Student: The target is a RusA family crossover junction endodeoxyribonuclease from Cyanophyceae: MLPCEFILPGRPVSFQTKDQSKLHAWMAMVQKVATQSWEGDRPYDDYVRLKLTYYFDAPSGKEDSVPDSDNIIKPVRAALVGVIFEHDYLASDVISRRKNLNGSFRVRGMSPILAAGFIQGVEFVHVRIEYAPDPADLS

The starting nanobody, numbered sequentially along its chain, is: QLQLVESGGGLVQAGGSMRLSCAASRNIEYFIMGWHRQAPGKQRELVAKIDSGGPDYADSVKGRFTISRDNTKNTVYLQMNSLKVEDTAVYYCAAIDKEEEYFYWGQGTQVTVSS

Backbone model:
Amino acid sequence: MLPCEFILPGRPVSFQTKDQSKLHAWMAMVQKVATQSWEGDRPYDDYVRLKLTYYFDAPSGKEDSVPDSDNIIKPVRAALVGVIFEHDYLASDVISRRKNLNGSFRVRGMSPILAAGFIQGVEFVHVRIEYAPDPADLS
Amino acid sequence: QLQLVESGGGLVQAGGSMRLSCAASRNIEYFIMGWHRQAPGKQRELVAKIDSGGPDYADSVKGRFTISRDNTKNTVYLQMNSLKVEDTAVYYCAAIDKEEEYFYWGQGTQVTVSS
Repeated sequence: MLPCEFILPGRPVSFQTKDQSKLHAWMAMVQKVATQSWEGDRPYDDYVRLKLTYYFDAPSGKEDSVPDSDNIIKPVRAALVGVIFEHDYLASDVISRRKNLNGSFRVRGMSPILAAGFIQGVEFVHVRIEYAPDPADLS
Repeated sequence: QLQLVESGGGLVQAGGSMRLSCAASRNIEYFIMGWHRQAPGKQRELVAKIDSGGPDYADSVKGRFTISRDNTKNTVYLQMNSLKVEDTAVYYCAAIDKEEEYFYWGQGTQVTVSS
């Protein structure tokens, strides 16, 4: 059921990588974690909002050494098709962010799942799938 | 804002013991508190955590390290026994305030275990 929320441990693989075996392994892990987290009998068949936050670990001044927010969307969304939602176009409302784990910060809406991710102290991707906002009420 | 200050690190011989302290600037009774470490050239790793359900430990330190909390002093401890050279790292205290939705890190304290 929605919302569905989980943590993907490790560094996300960019869709633009030349290493296809690494990309496939990443997508397989995403699919496995999503399958374990999804409580529905079937993939959701209506529109959703897909929220991704990559909490990365990079030294100050080296933030450009990690995948950009836009390059992590496609592999993750593709891995969720047939698991969380039926087709990739249902997840057209996407929020993708990245945040360096190099200090103290506030996170509005910190769930128990997200807190468990933070206390591990290593980088991860936080994924949350929610019902899409009202199409007549775009903000 | 919470401030976390680690202390108690230093040089110790293998097989020895050391106790780290993490002093918080205010009450931490309902926080998730953790100890992490980072050896040179390696990623940080969680060593121990403590919350309302009690302590939990990384496999590499079980039976050797003990995390505890003294709420009257707003302090979290890491008792490290039977220290090994591979325990050499900077040790960081971390806190999660679930109510105010903050994540905090301390500045770290160096632990060096010599053979």

Tutor: All the structures and binding outcomes here are computed predictions, not measurements.

Student: What does E101Y do in the binder's CDR3?

Tutor: It is predicted to impair binding severely. Binder Glu101 lies against a target loop at Arg108, Gly109 and Met110, hydrogen bonding to the backbone of the latter two, while its own backbone pairs with target Val107. With tyrosine, no reliable bound arrangement emerges. The ring may be too bulky for this loop.

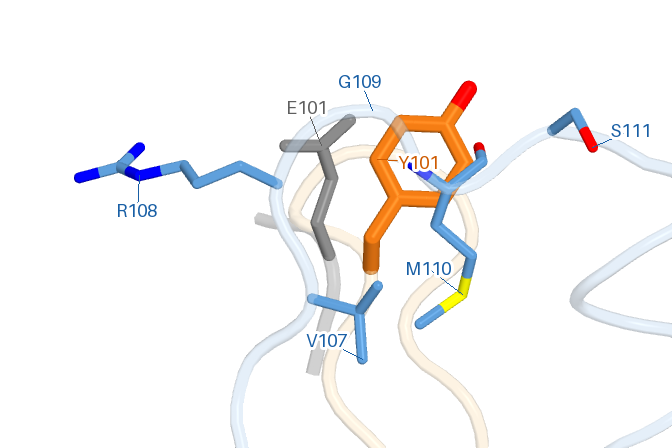
E101Y is laid onto the earlier design's pose beside target Val107 to Ser111, with the old side chain gray, the new one orange and target residues blue. Only one of the repeated predictions is pictured each time, with dashes for its possible hydrogen bonds; a bond that most other predictions lack is treated as absent in the text.

Student: And E101S?

Tutor: That comes out behind the starting design in the prediction. Serine keeps the backbone pairing with target Val107, adds another hydrogen bond there and still touches Met110. It loses the bonds to the Gly109 and Met110 backbone, probably because it is too short.

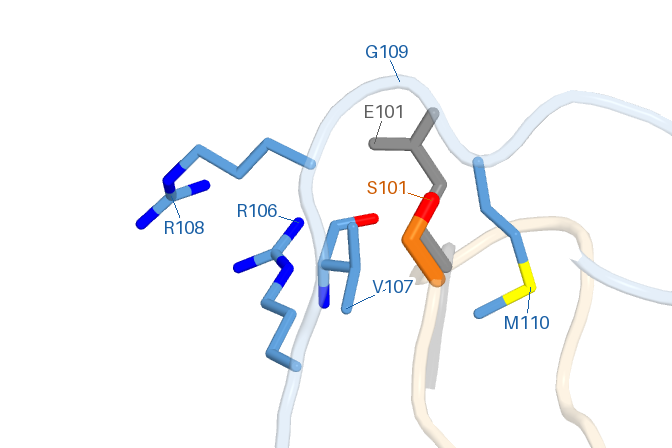
E101S is shown with target Arg106 to Met110.

Student: What about E101D?

Tutor: This edit is expected to help, and the design becomes the current lead. Aspartate keeps glutamate's contacts and also rests against target Val107. Being one carbon shorter, it may present the same carboxylate to the loop's backbone NH groups with less flexibility to give up.

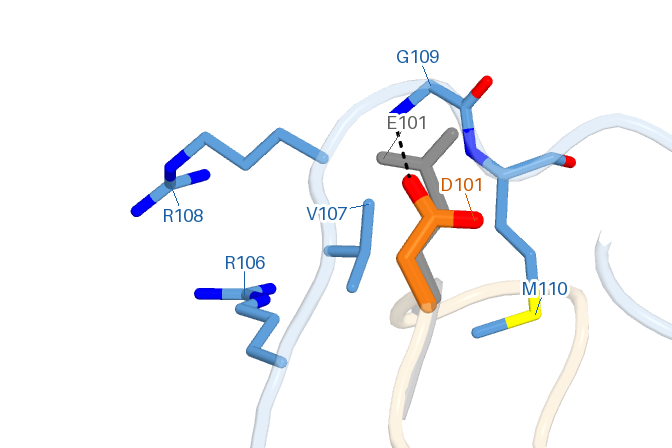
E101D is shown with target Arg106 to Met110.

Student: With Asp101 carried forward, how does Y102Q fare next door?

Tutor: It falls far behind in the prediction. Binder Tyr102 lies against target Phe105 and Arg106, and with glutamine the binder cannot be placed with confidence. A flat ring suits both an aromatic neighbor and an arginine, so losing that surface is a plausible cause.

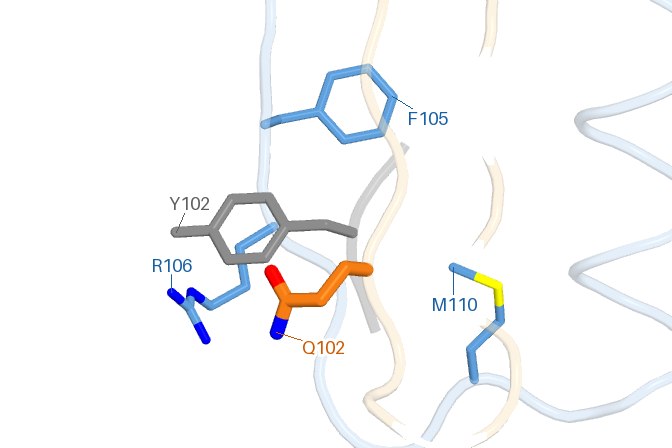
Y102Q appears beside target Phe105, Arg106 and Met110.

Student: And Y102R at the same position?

Tutor: It is expected to hurt badly, again leaving no dependable complex. Arginine also lacks the ring, and would bring a positive charge near target Arg106. Together, these designs suggest that a long polar side chain cannot stand in for this tyrosine.

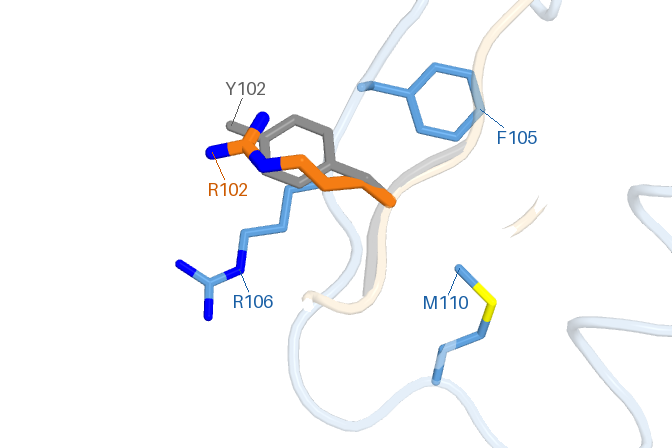
Y102R appears beside target Phe105, Arg106 and Met110.

Student: Moving along CDR3, what does F103T do?

Tutor: It is predicted to impair binding greatly. Binder Phe103 pairs its backbone with target Phe105 and nestles against both that loop residue and Phe118 on a helix. The threonine design has no trustworthy placement, presumably because a small, partly polar side chain cannot cover this aromatic patch.

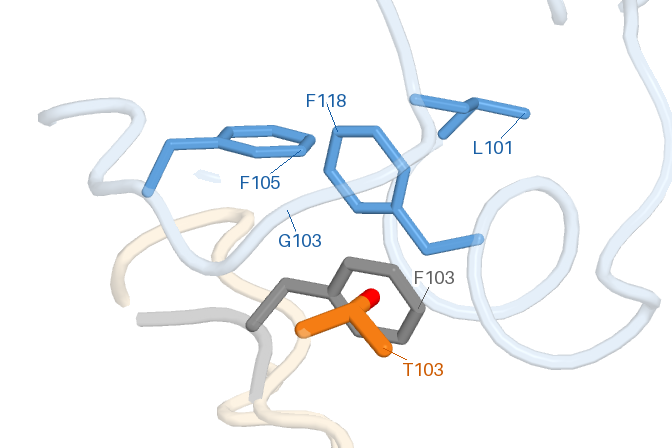
F103T is laid onto the earlier design's pose near target Leu101, Gly103, Phe105 and Phe118.

Student: How about I96L, earlier in CDR3?

Tutor: Leucine comes out behind in the prediction. Binder Ile96 touches target Met110, Ala115 and Ile119, whereas leucine misses Ile119, which binder Phe103 now contacts. Binder Asp101 also stops packing against target Gly109, and binder Arg44 loses a salt bridge to target Asp57. Moving the side chain's branch point outward may spoil the fit against the helix.

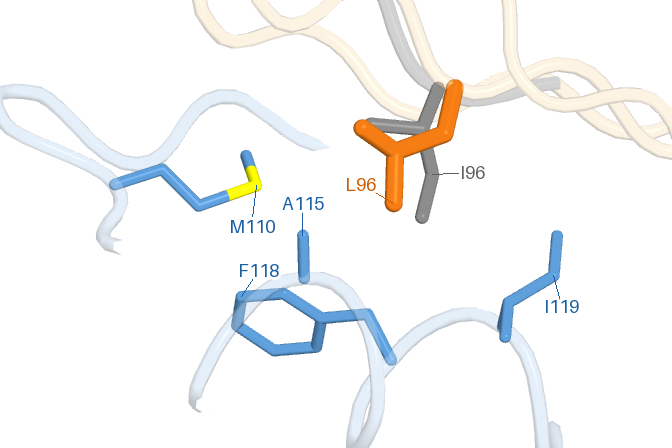
I96L is drawn with target Met110, Ala115, Phe118 and Ile119.

Student: Back at binder position 101, what happens with D101F?

Tutor: It is expected to hurt a great deal, and no credible bound structure remains. Phenylalanine's side chain cannot make aspartate's hydrogen bonds to target Gly109 and Met110. As with tyrosine, a large ring seems ill suited to this loop.

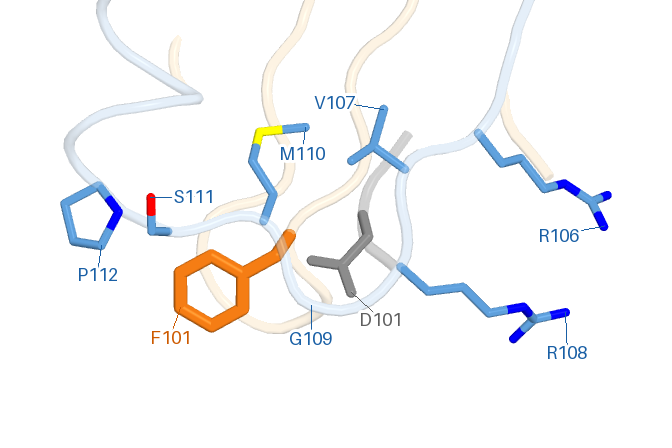
D101F is drawn with target Arg106 to Pro112.

Student: What about I96V?

Tutor: Valine is predicted to improve binding, and joins Asp101 in the current lead. It keeps the contacts with target Met110, Ala115 and Ile119, while binder Phe103 gains one with target Leu101. Like isoleucine, valine branches next to the backbone, and it may fit more easily for being smaller. The salt bridge from binder Arg44 to target Asp57 disappears here too, so that loss alone is unlikely to explain leucine's result.

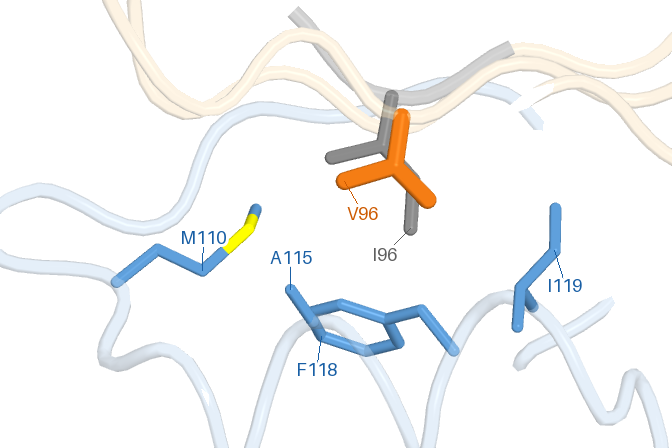
I96V is drawn with target Met110, Ala115, Phe118 and Ile119.

Student: How does K98M, also in CDR3, compare?

Tutor: It comes out ahead in the prediction and is carried into the current lead. Binder Lys98 touches target Ala115, and methionine reaches both that residue and Pro112 on the helix. An uncharged, flexible side chain probably suits these nonpolar neighbors better than one ending in a charge.

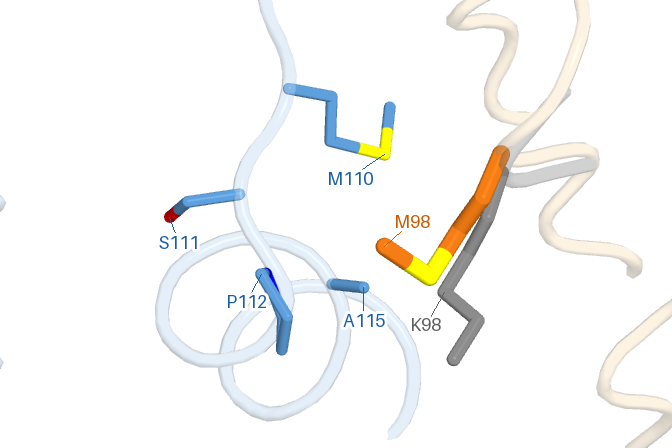
K98M is shown near target Met110, Ser111, Pro112 and Ala115.

Student: And D101I on that design?

Tutor: The prediction puts it far behind, without a reliable docked position. Isoleucine offers no side-chain hydrogen bonds to replace aspartate's with target Gly109 and Met110. Since it is smaller than the rings, the trouble here probably involves lost polarity as well as shape.

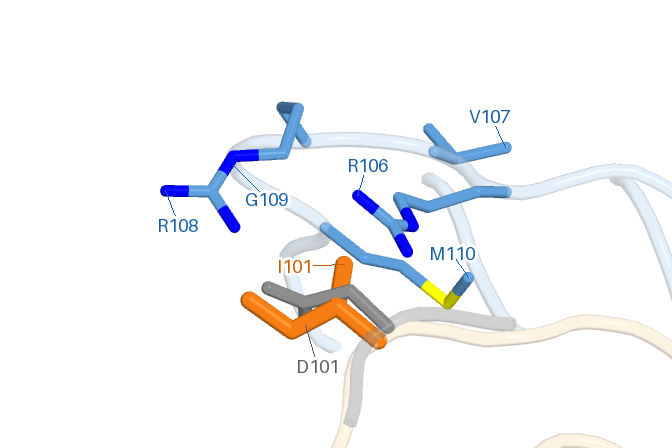
D101I is shown near target Arg106 to Met110.

Student: What does K49E do over in CDR2?

Tutor: It is predicted to impair binding sharply. Binder Lys49 rests on target Ile119, whereas glutamate only grazes Ile119 and Gln120. Binder Arg44 also loses its hydrogen bond to target Asn102, and binder Phe103 and Trp105 lose their contacts with target Leu101. Lysine's long hydrocarbon stem may cover Ile119 in a way glutamate cannot. Lys49 has no salt bridge to the target, so the contacts do not establish a role for its charge.

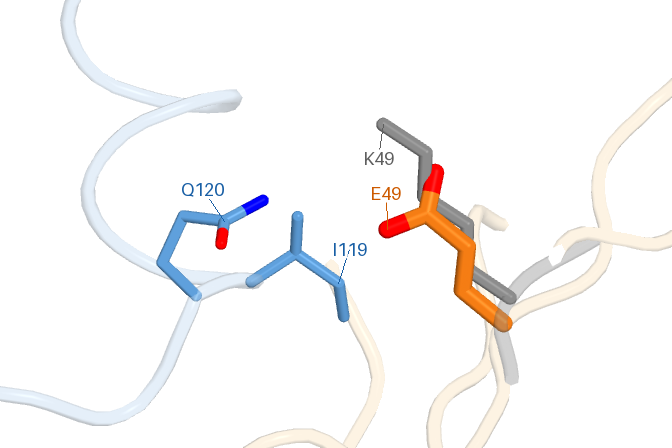
K49E appears with target Ile119 and Gln120.

Student: Returning to CDR3, what about F103D?

Tutor: That is expected to hurt severely. In the current lead, binder Phe103 sits against target Leu101, Phe105 and Phe118. Aspartate yields no convincing complex, likely because burying a charge among those hydrophobic residues is costly.

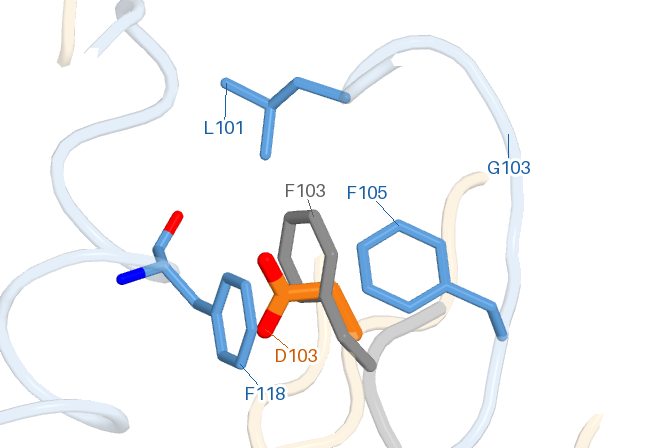
F103D is laid onto the earlier design's pose near target Leu101, Gly103, Phe105 and Phe118.

Student: How does D101Q fare?

Tutor: It comes out behind the current lead in the prediction. Glutamine preserves the hydrogen bonds to target Val107, Gly109 and Met110 but no longer packs against Val107 or Gly109, although binder Met98 gains contact with target Met110. A longer, neutral amide seems to match this loop less well than a compact carboxylate.

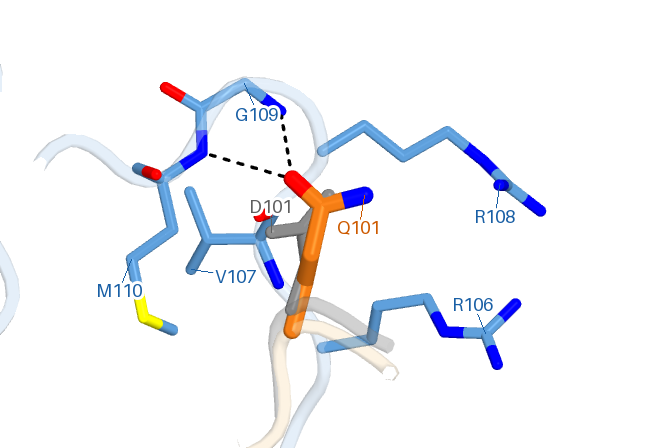
D101Q appears with target Arg106 to Met110.

Student: And F103I?

Tutor: Isoleucine is predicted to impair binding. It retains the backbone pairing with target Phe105 and the packing against Phe105 and Phe118, but misses Leu101. The hydrogen bonds from binder Arg44 to target Asn102 and from binder Trp105 to target Leu101 also go. Hydrophobic character appears to preserve the binding mode where threonine and aspartate do not, while the ring gives fuller coverage.

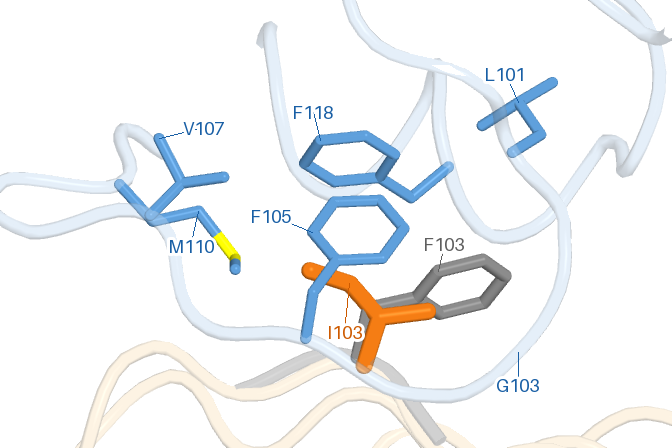
F103I is shown among target residues including Leu101, Phe105 and Phe118.

Student: What does Y104P do at the neighboring position?

Tutor: It is expected to hurt greatly. Binder Tyr104 lies against target Ser104, which proline hardly reaches. New contacts form from binder Gln1, Ile32 and Tyr102 to target Arg106, Ala115 and Ser104, respectively. However, binder Arg44 loses its bond to target Asn102, and binder Phe103 and Trp105 let go of target Leu101. Proline's rigid backbone may distort this stretch, though that cannot be separated from losing the aromatic ring.

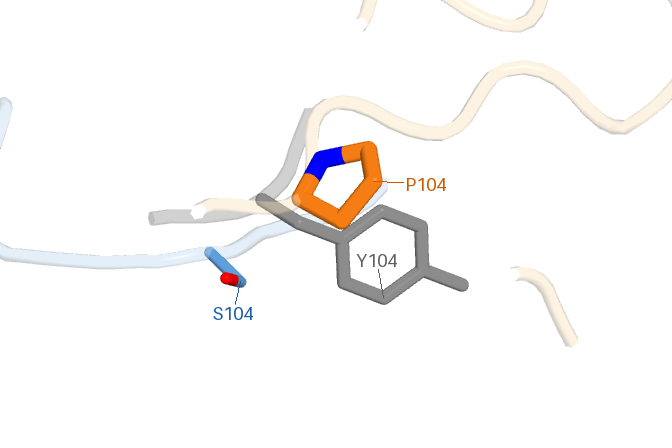
Y104P is shown beside target Ser104.

Student: Which design is best overall?

Tutor: The I96V/K98M/E101D design, which comes out far ahead of the start in the prediction and has a confidently modelled interface: QLQLVESGGGLVQAGGSMRLSCAASRNIEYFIMGWHRQAPGKQRELVAKIDSGGPDYADSVKGRFTISRDNTKNTVYLQMNSLKVEDTAVYYCAAVDMEEDYFYWGQGTQVTVSS

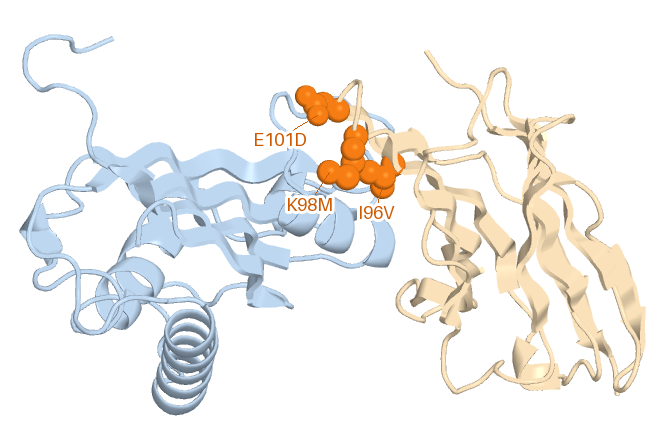
The whole final complex shows the target in pale blue and the binder in pale orange, with the I96V/K98M/E101D side chains as orange spheres.

Student: So what does this target want from a binder?

Tutor: The predictions favor a CDR3 that pairs its backbone with the target loop at Phe105 and Val107 while covering the nearby helix with nonpolar side chains. Along the loop, they prefer binder Asp101 as a short hydrogen bond acceptor, Tyr102 against target Phe105 and Arg106, and binder Phe103 on the patch of target Leu101, Phe105 and Phe118. At the helix, they prefer the binder's compact Val96, uncharged Met98 and long Lys49. Binder Glu100 also forms a salt bridge with target Arg106, and binder Ile32 and His36 meet target Ile119, though no edit tests those positions.

The predictions disfavor bulky or hydrophobic residues at binder position 101, with smaller penalties for serine and glutamine. They also argue against giving up the rings at 102 and 103, especially for polar or charged side chains, and against leucine at 96, glutamate at 49 and proline at 104.